# Fitting a minibinder to ribonuclease VapC

The binder covers a mostly helical surface of the bacterial ribonuclease VapC, where a strip of leucines and alanines is bordered by polar and charged side chains. Every structure here is a model, and every verdict on binding is a prediction drawn from the modelled interface rather than a measurement.

Target sequence: MRAVDTNVLVRLLTHDDEAQTRIAKRIIAAGETFVLSTVLLETEWVLRGAYRFAQPDVNSALRALGGLRGVTFEAPDVIAQALDWHQEGMDFADAIHLASAGRCDAFVTFDRKFAKRAKTLAATPIKVL

Starting design, a 63-residue minibinder: QRAEALFEVLAELALEEGGDDGAAQAYLSLRRYAKSPASRRVIRRFFSENYGDEPEVREAFAQ

Structure prediction before any mutation:
Amino acid sequence: MRAVDTNVLVRLLTHDDEAQTRIAKRIIAAGETFVLSTVLLETEWVLRGAYRFAQPDVNSALRALGGLRGVTFEAPDVIAQALDWHQEGMDFADAIHLASAGRCDAFVTFDRKFAKRAKTLAATPIKVL
Amino acid sequence: QRAEALFEVLAELALEEGGDDGAAQAYLSLRRYAKSPASRRVIRRFFSENYGDEPEVREAFAQ
């Protein structure tokens, strides 16, 4: 099983470099591709921020990537939950952090706007400081 | 057009994973993961423009 970095996924999804896109396609098509949660986080930010794709389209592309038989996400249940909250408009970093805290008694934050939204979406107790 | 770019390579990979199942199965597989109406329209438009003459693809659109 092989881990891929963010640039492999960005070349695959944007195909803004023909040679590197061809290589990325071969790597993913060979199967046994492992995608780290931090790589998914960076990929979402690059696609939305640098390439200016709309958040709903980035959301669907990441779901479709995880649906490929040759691709395994490091934390598939965490990412699925994070993508559900991201679909509702939550920032992806916030969504991953909150979804990753399922074993915790509470999620502690200074961010009142995040806390208000998180309380309506997640079962994890939110403690605003 | 730009949103369709995100799904072009994903569609190619889904077609390869489907083997001889064809474009209709690739469409249904990608559609399963596209949760928003906007993203579903993008995926449908891509398959309509590239495979829309295939009867099985047209049937898949009706599902």
């Amino acid at each position: 099983m092989r881990a891929v970095d963010t640039n492999v996924l960005v070349r695959l999804l944007t195909h803004d470099d023909e040679a590197q896109t061809r290589i990325a396609k071969r790597i993913i098509a060979a199967g046994e591709t492992f995608v780290l949660s931090t790589v998914l986080l960076e990929t979402e930010w690059v696609l939305r921020g640098a390439y200016r794709f709309a958040q709903p389209d980035v959301n669907s592309a990441l779901r479709a990537l995880g649906g490929l038989r040759g691709v395994t996400f490091e934390a598939p249940d965490v990412i699925a939950q994070a993508l559900d909250w991201h679909q509702e408009g939550m920032d992806f970093a916030d969504a991953i952090h909150l979804a990753s805290a399922g074993r915790c008694d509470a999620f502690v934050t200074f961010d009142r706007k995040f806390a208000k939204r998180a309380k309506t979406l997640a079962a994890t107790p939110i403690k605003v400081l | 057009q730009r949103a369709e770019a995100l799904f072009e390579v994903l569609a190619e990979l889904a077609l390869e994973e489907g083997g001889d199942d064809g474009a209709a199965q690739a469409y249904l597989s990608l559609r399963r993961y596209a949760k928003s109406p906007a993203s579903r329209r993008v995926i449908r438009r891509f398959f309509s423009e590239n495979y829309g003459d295939e009867p099985e693809v047209r049937e898949a659109f009706a599902q």

The binder's first helix lies along that strip, with Leu6, Leu10 and Leu13 facing the target. Each step makes replacements in the best design so far and is compared with it.

## The N-terminus and the first two helices

Q: In step 1, what do Gln1→Tyr and Tyr33→Arg do?

A: Computed binding goes up, and both are kept. Gln1 had no stable contact, whereas the tyrosine reaches the target's Asp16, Tyr51 and Phe53, plausibly adding aromatic packing. Arg33, in helix 2, lies against the target's Arg63, Ala64 and Gly67, as its predecessor did. Either replacement could be responsible.

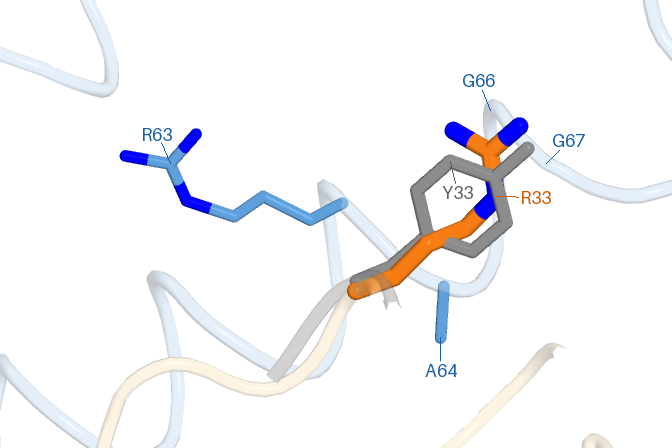
Tyr33→Arg beside target Arg63, Ala64 and Gly67, with the old side chain gray, the new one orange and the target's residues blue. Each close-up shows one of several predicted models, with close polar atoms joined by dashes; the text goes by what most predictions agree on, which may be fewer bonds.

Q: How does step 2, Glu12→Asp with Arg33→Tyr, fare?

A: It is a poorer predicted binder and is dropped. The shorter acid in helix 1 keeps the salt bridge to the target's Lys25, and position 33 keeps its neighbours, so the contacts do not explain the decline.

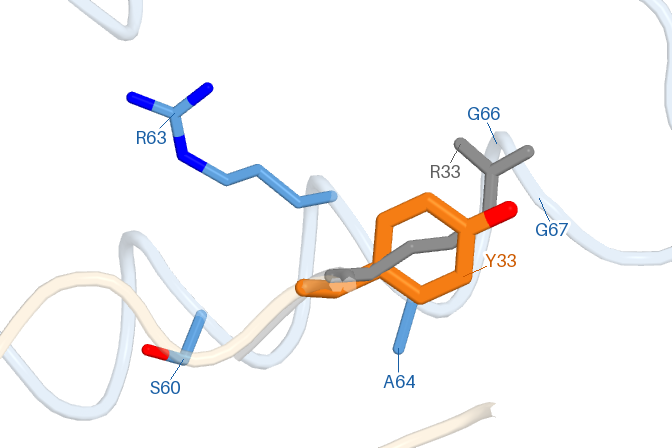
Arg33→Tyr near target Arg63, Ala64 and Gly67.

Q: What follows from Tyr1→Gln and Val9→Ser in step 3?

A: Computed binding is about unchanged, so neither is adopted. Gln1 loses touch with the target's Asp16. In helix 1, Val9 rested against the target's Leu12, His15 and Lys25; serine adds hydrogen bonds to His15 and the Leu12 backbone. A gain and a loss may be cancelling.

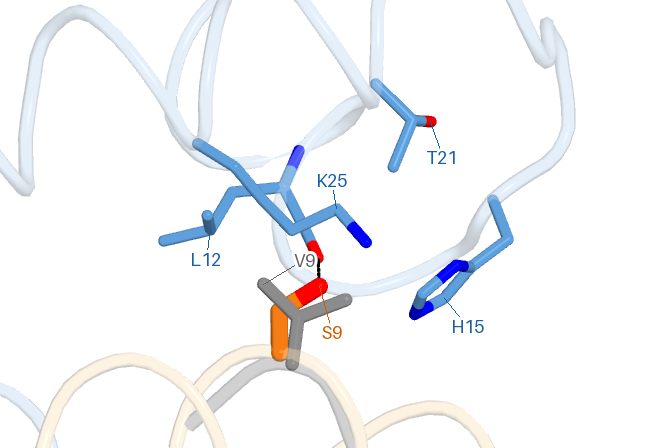
Val9→Ser among target Leu12, His15, Thr21 and Lys25.

## Along helix 1 and its neighbours

Q: Step 4 pairs Ala5→His with Leu6→Tyr. What happens?

A: Computed binding goes down sharply, and the pair is discarded. The model cannot place this variant reliably. Ala5 sat against the target's His15, and Leu6 nestled among its Leu13, Leu47, Phe53, Asp57 and Ala61. Larger, more polar rings may suit these close quarters badly.

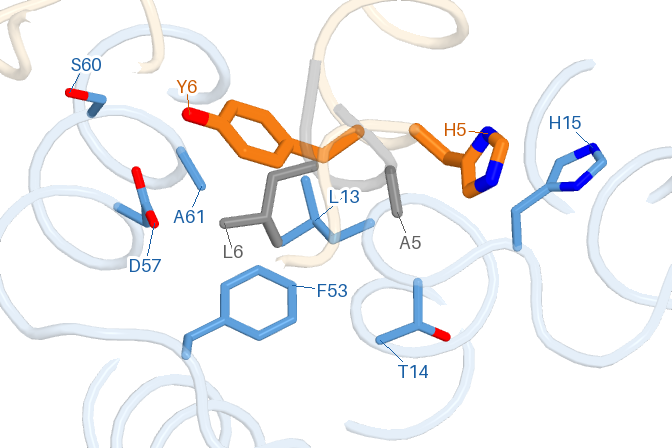
Leu6→Tyr and Ala5→His near target Leu13, His15, Phe53 and Ala61.

Q: What about Ala5→Glu, Glu17→Gln and Arg33→Tyr in step 5?

A: The result is a poorer predicted binder, also set aside. Positions 5 and 33 keep their contacts, but Gln17 gives up glutamate's contact with the target's Leu68 and its hydrogen bond to the Gly70 backbone. Tyr33 has now featured in two declines, hinting that arginine is preferable.

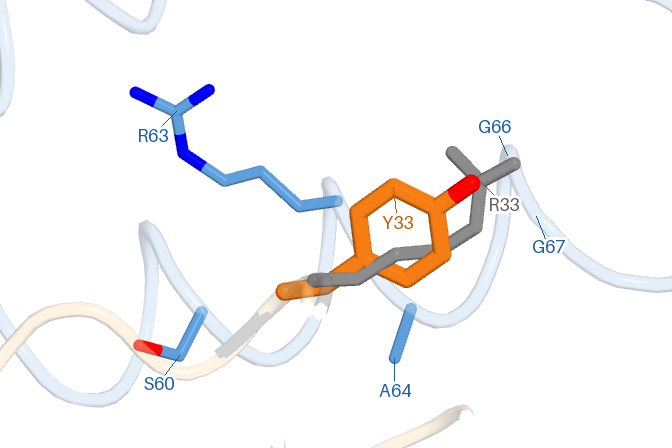
Arg33→Tyr alongside target Ser60, Arg63, Ala64 and Gly67.

Q: Where do Leu6→Phe and Glu17→Pro lead in step 6?

A: Computed binding goes far down, and neither is kept. No trustworthy complex emerges. Phenylalanine adds bulk to Leu6's hydrophobic site, while proline may distort helix 1 and cannot reproduce Glu17's side-chain hydrogen bonds to the backbone of the target's Arg69 and Gly70.

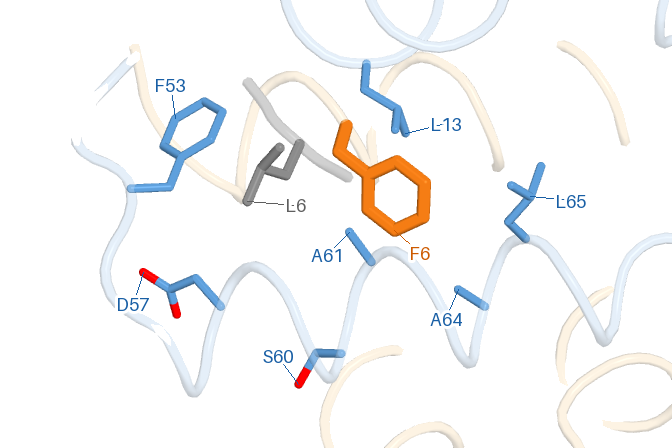
Leu6→Phe near target Leu13, Phe53, Ala61 and Leu65.

Q: Step 7 brings Arg2→Lys and Phe7→Ile. What is the effect?

A: This is a much poorer predicted binder and is dropped. Its placement is uncertain. Arg2 only grazed the target's Phe53, whereas Phe7 covered its Ser60 and Ala61. A flat ring may cover those small residues better than branched isoleucine can.

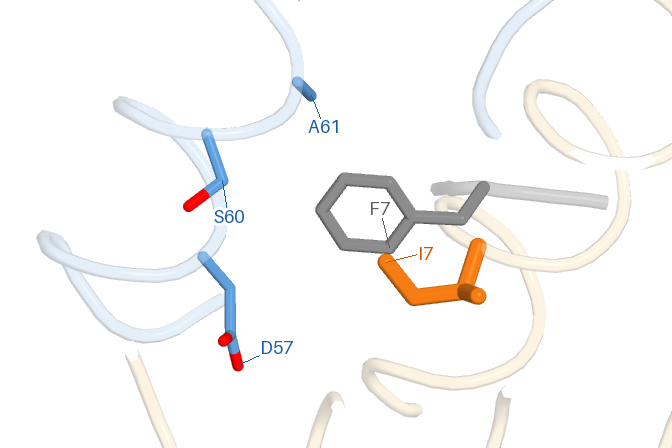
Phe7→Ile beside target Asp57, Ser60 and Ala61.

Q: How do Ala3→Tyr and Glu8→Asp perform in step 8?

A: Computed binding goes down steeply, so both are left behind. The model finds no convincing arrangement. Ala3 sat against the target's Asp57, where tyrosine may be too large, and aspartate may be too short for Glu8's hydrogen bond to the target's His15.

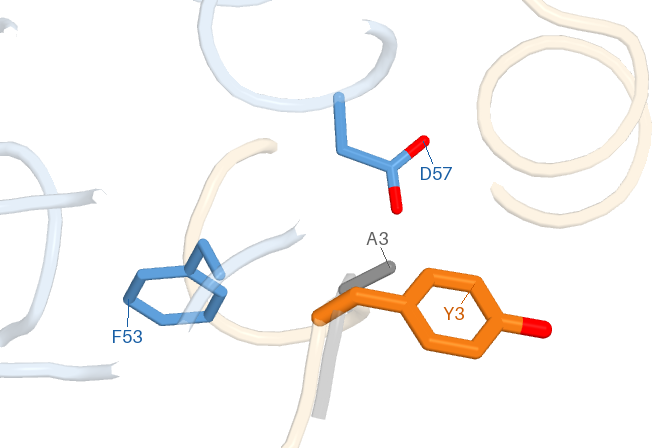
Ala3→Tyr next to target Phe53 and Asp57.

## The polar borders

Q: What comes of Glu12→Tyr and Ala38→Thr in step 9?

A: They give a far poorer predicted binder and are not retained. With no dependable complex, the cause is uncertain. Tyrosine lacks the charge for Glu12's salt bridge to the target's Lys25, while Ala38, in helix 3, merely brushed the target's Asp57.

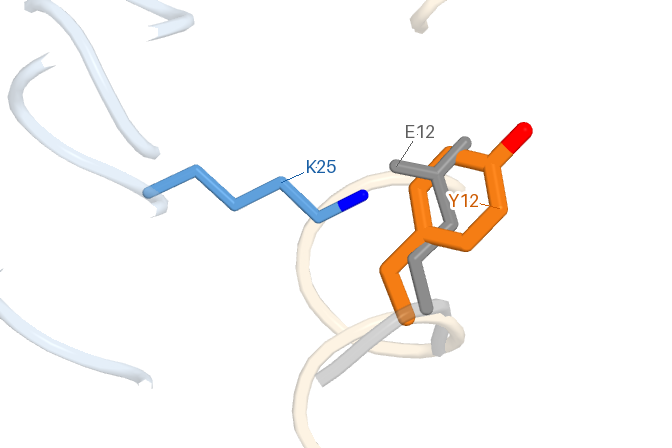
Glu12→Tyr near target Lys25, with the variant laid onto the earlier design's pose.

Q: Step 10 combines Arg2→Ser with Val9→Ser. How does it compare?

A: Computed binding goes up substantially, and both carry forward. Ser2, like arginine, only skims the target's Phe53. Ser9 again hydrogen-bonds to the target's His15 and Leu12 backbone, which valine's side chain cannot do. Unlike in step 3, Tyr1 is present and Arg2 is gone, so serine's benefit may depend on its company.

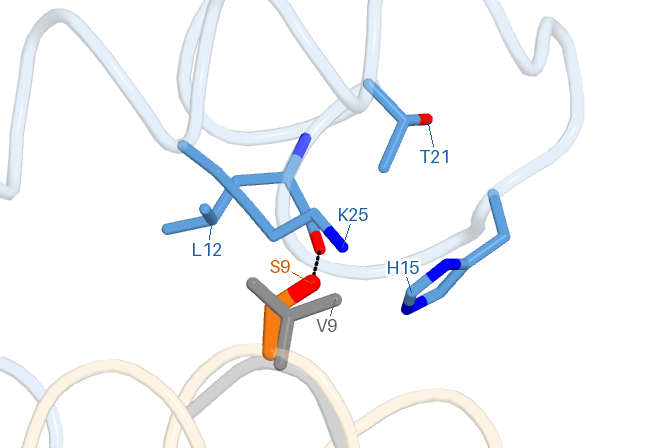
Val9→Ser beside target Leu12, His15 and Lys25.

Q: And Ser9→Val with Arg33→Gln in step 11?

A: The variant is a much poorer predicted binder and is discarded. Valine still touches the target but forfeits serine's hydrogen bonds, and the shorter Gln33 no longer reaches the target's Gly67. This fits a preference for a hydroxyl at position 9, without isolating it.

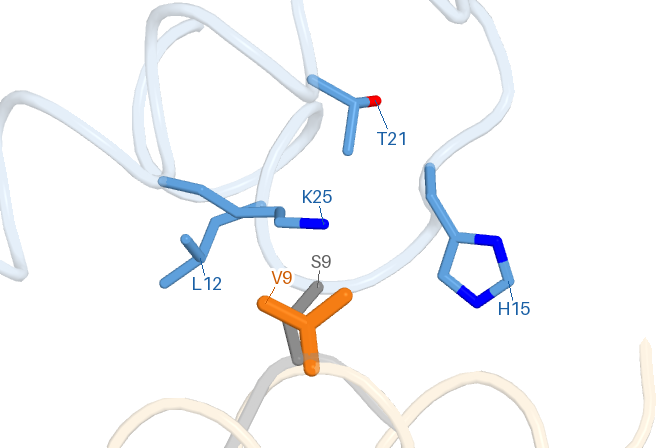
Ser9→Val among target Leu12, His15, Thr21 and Lys25.

## Helix 1 and the loop after helix 2

Q: What do Ala5→Val, Leu6→Phe and Glu17→Tyr do in step 12?

A: Computed binding goes down heavily, and none is kept. Val5 loses the backbone hydrogen bond to the target's His15. Phe6 retains leucine's neighbours, so the ring can be accommodated. Tyr17 bonds to the backbone of the target's Ile28 but surrenders glutamate's salt bridge to Arg69 and hydrogen bonds to Arg69 and Gly70, probably a poor trade.

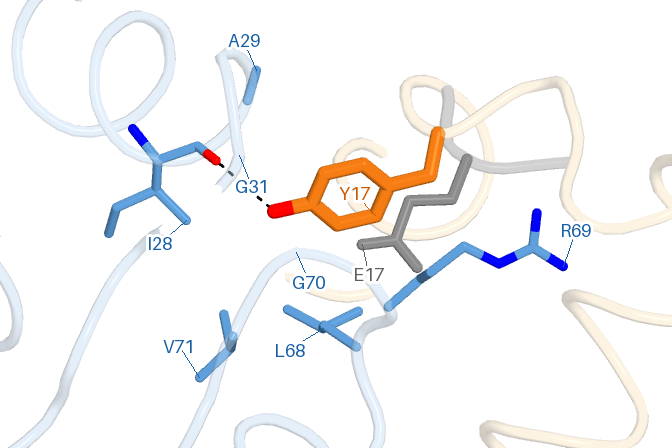
Glu17→Tyr near target Ile28, Ala29, Arg69 and Gly70.

Q: Step 13 tries Leu6→Phe, Phe7→Met and Glu12→Tyr. With what result?

A: It yields a far poorer predicted binder, which is dropped. The binder has no clear position on the target. Altered packing around the target's Ala61 and the missing charge opposite its Lys25 could each contribute.

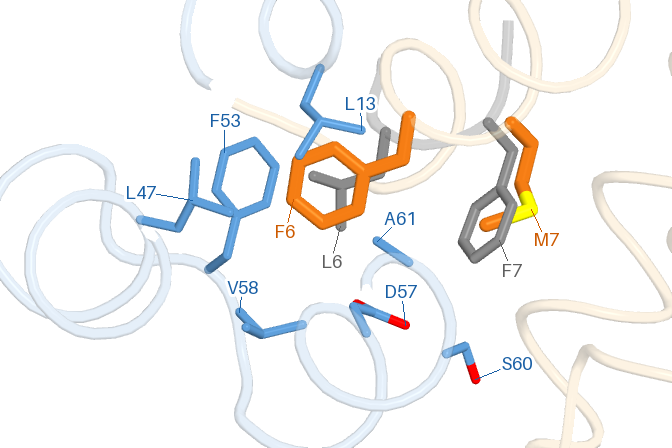
Leu6→Phe and Phe7→Met near target Leu47, Phe53, Ser60 and Ala61.

Q: How does step 14, Glu17→Tyr with Lys35→Leu, turn out?

A: Computed binding goes a long way down, and the pair is rejected. The modelled placement is unreliable. Position 17 again loses its charge opposite the target's Arg69. Lys35, in the loop, lay against the target's Arg63 and Gln87, polar surroundings that may suit leucine less well.

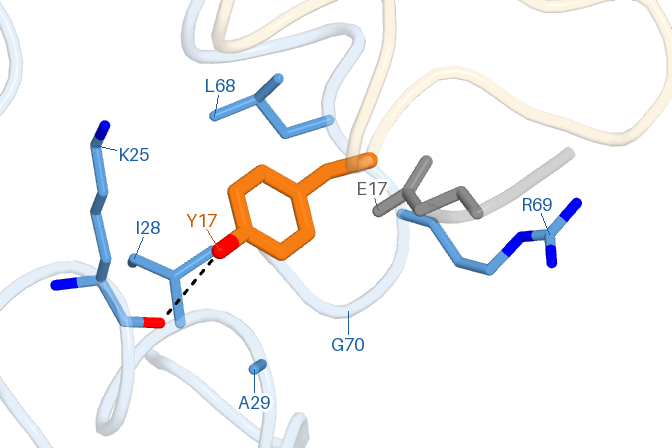
Glu17→Tyr beside target Ile28, Leu68, Arg69 and Gly70.

Q: What happens with Ala3→Pro, Ala5→Pro and Glu56→Ser in step 15?

A: This is a better predicted binder, and all three carry forward. Pro3 stays against the target's Asp57, and Pro5 keeps alanine's contact with Phe53 and backbone hydrogen bond to His15. Position 56, in helix 4, has no lasting target contact either way. Tyr1 trades the target's Tyr51 for hydrogen bonds to Asp57 and the Ala54 backbone. Proline is often tolerated where a helix begins and may stiffen this end, although the replacements' effects cannot be separated.

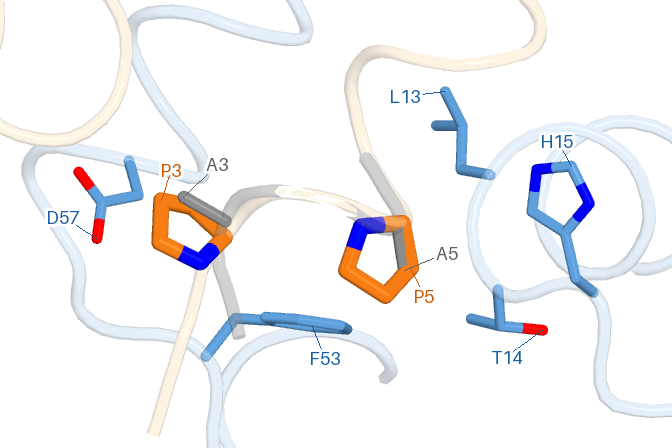
Ala3→Pro and Ala5→Pro near target His15, Phe53 and Asp57.

Q: Step 16 introduces Leu13→Lys and Lys35→His. What changes?

A: Computed binding goes down markedly, so neither stays. The binder shifts, and neither new residue holds a stable contact. Its Leu13 had lain among the target's Leu12, Ile28, Ala29 and Leu68, a hydrophobic patch likely to disfavor a charge. Position 35 loses its hold on the target's Ser60, Arg63 and Gln87.

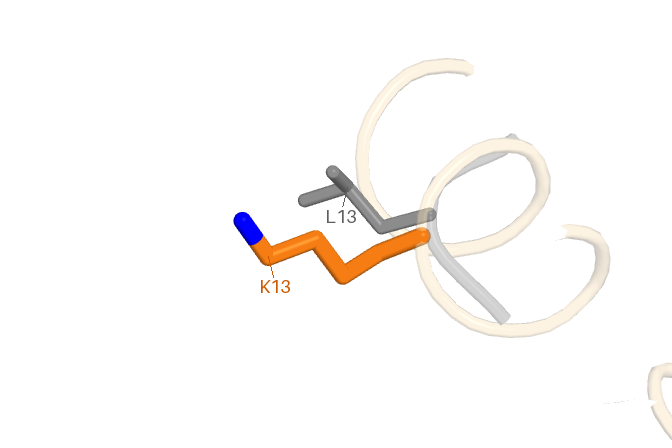
Leu13→Lys, with the old binder laid onto the new pose and no target residue close enough to draw.

Q: What is the effect of Phe7→Val and Lys35→Val in step 17?

A: The design is a poorer predicted binder and is not kept. Val35 preserves lysine's contacts and adds the target's Asn59, but Val7 no longer reaches the target's Ser60 and Ala61. Tyr1 also loses its hydrogen bonds. The missing ring is a plausible cause.

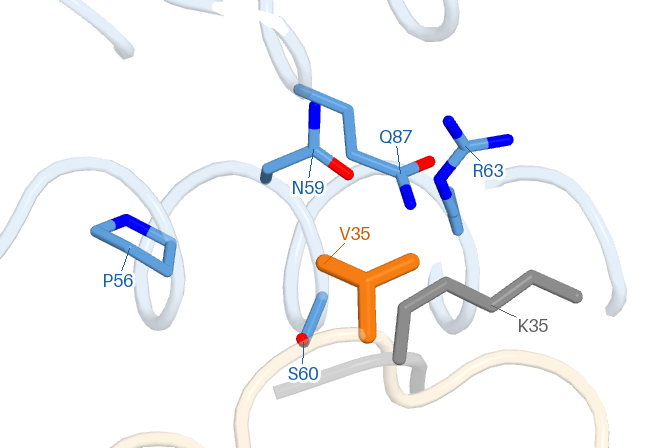
Lys35→Val near target Asn59, Ser60, Arg63 and Gln87.

## The whole interface

The best design overall comes from step 15. It is a far better predicted binder than the start, with a confidently modelled interface, and carries Gln1→Tyr, Arg2→Ser, Ala3→Pro, Ala5→Pro, Val9→Ser, Tyr33→Arg and Glu56→Ser.

Final design: YSPEPLFESLAELALEEGGDDGAAQAYLSLRRRAKSPASRRVIRRFFSENYGDEPSVREAFAQ

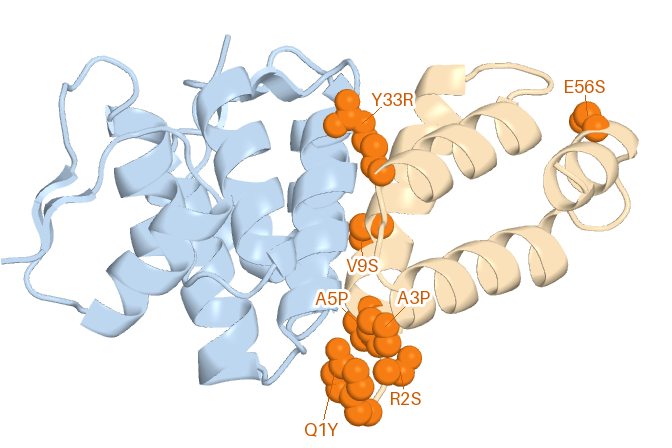
The final complex, with the target pale blue, the binder pale orange and side chains that differ from the start as orange spheres.

## What VapC wants from a binder

Because replacements always came in groups, each preference is an inference. The predictions favor a hydrophobic face on helix 1: binder leucines at 6, 10 and 13 against the target's nonpolar strip, and Phe7 over the target's Ser60 and Ala61.

Around that face, they favor well-placed polar groups: Ser9 for the target's His15 and Leu12 backbone, Glu12 for its Lys25, and Glu17 for its Arg69–Gly70 loop. Long, basic side chains at binder positions 33 and 35 suit the stretch around the target's Arg63. At the N-terminus, Tyr1 beside the target's Phe53 and Asp57 goes well with serine at 2 and compact prolines at 3 and 5.

The predictions argue against aromatic rings at binder positions 3, 5 and 6, smaller side chains at 7, a charge at 13, and giving up the acids at 12 and 17.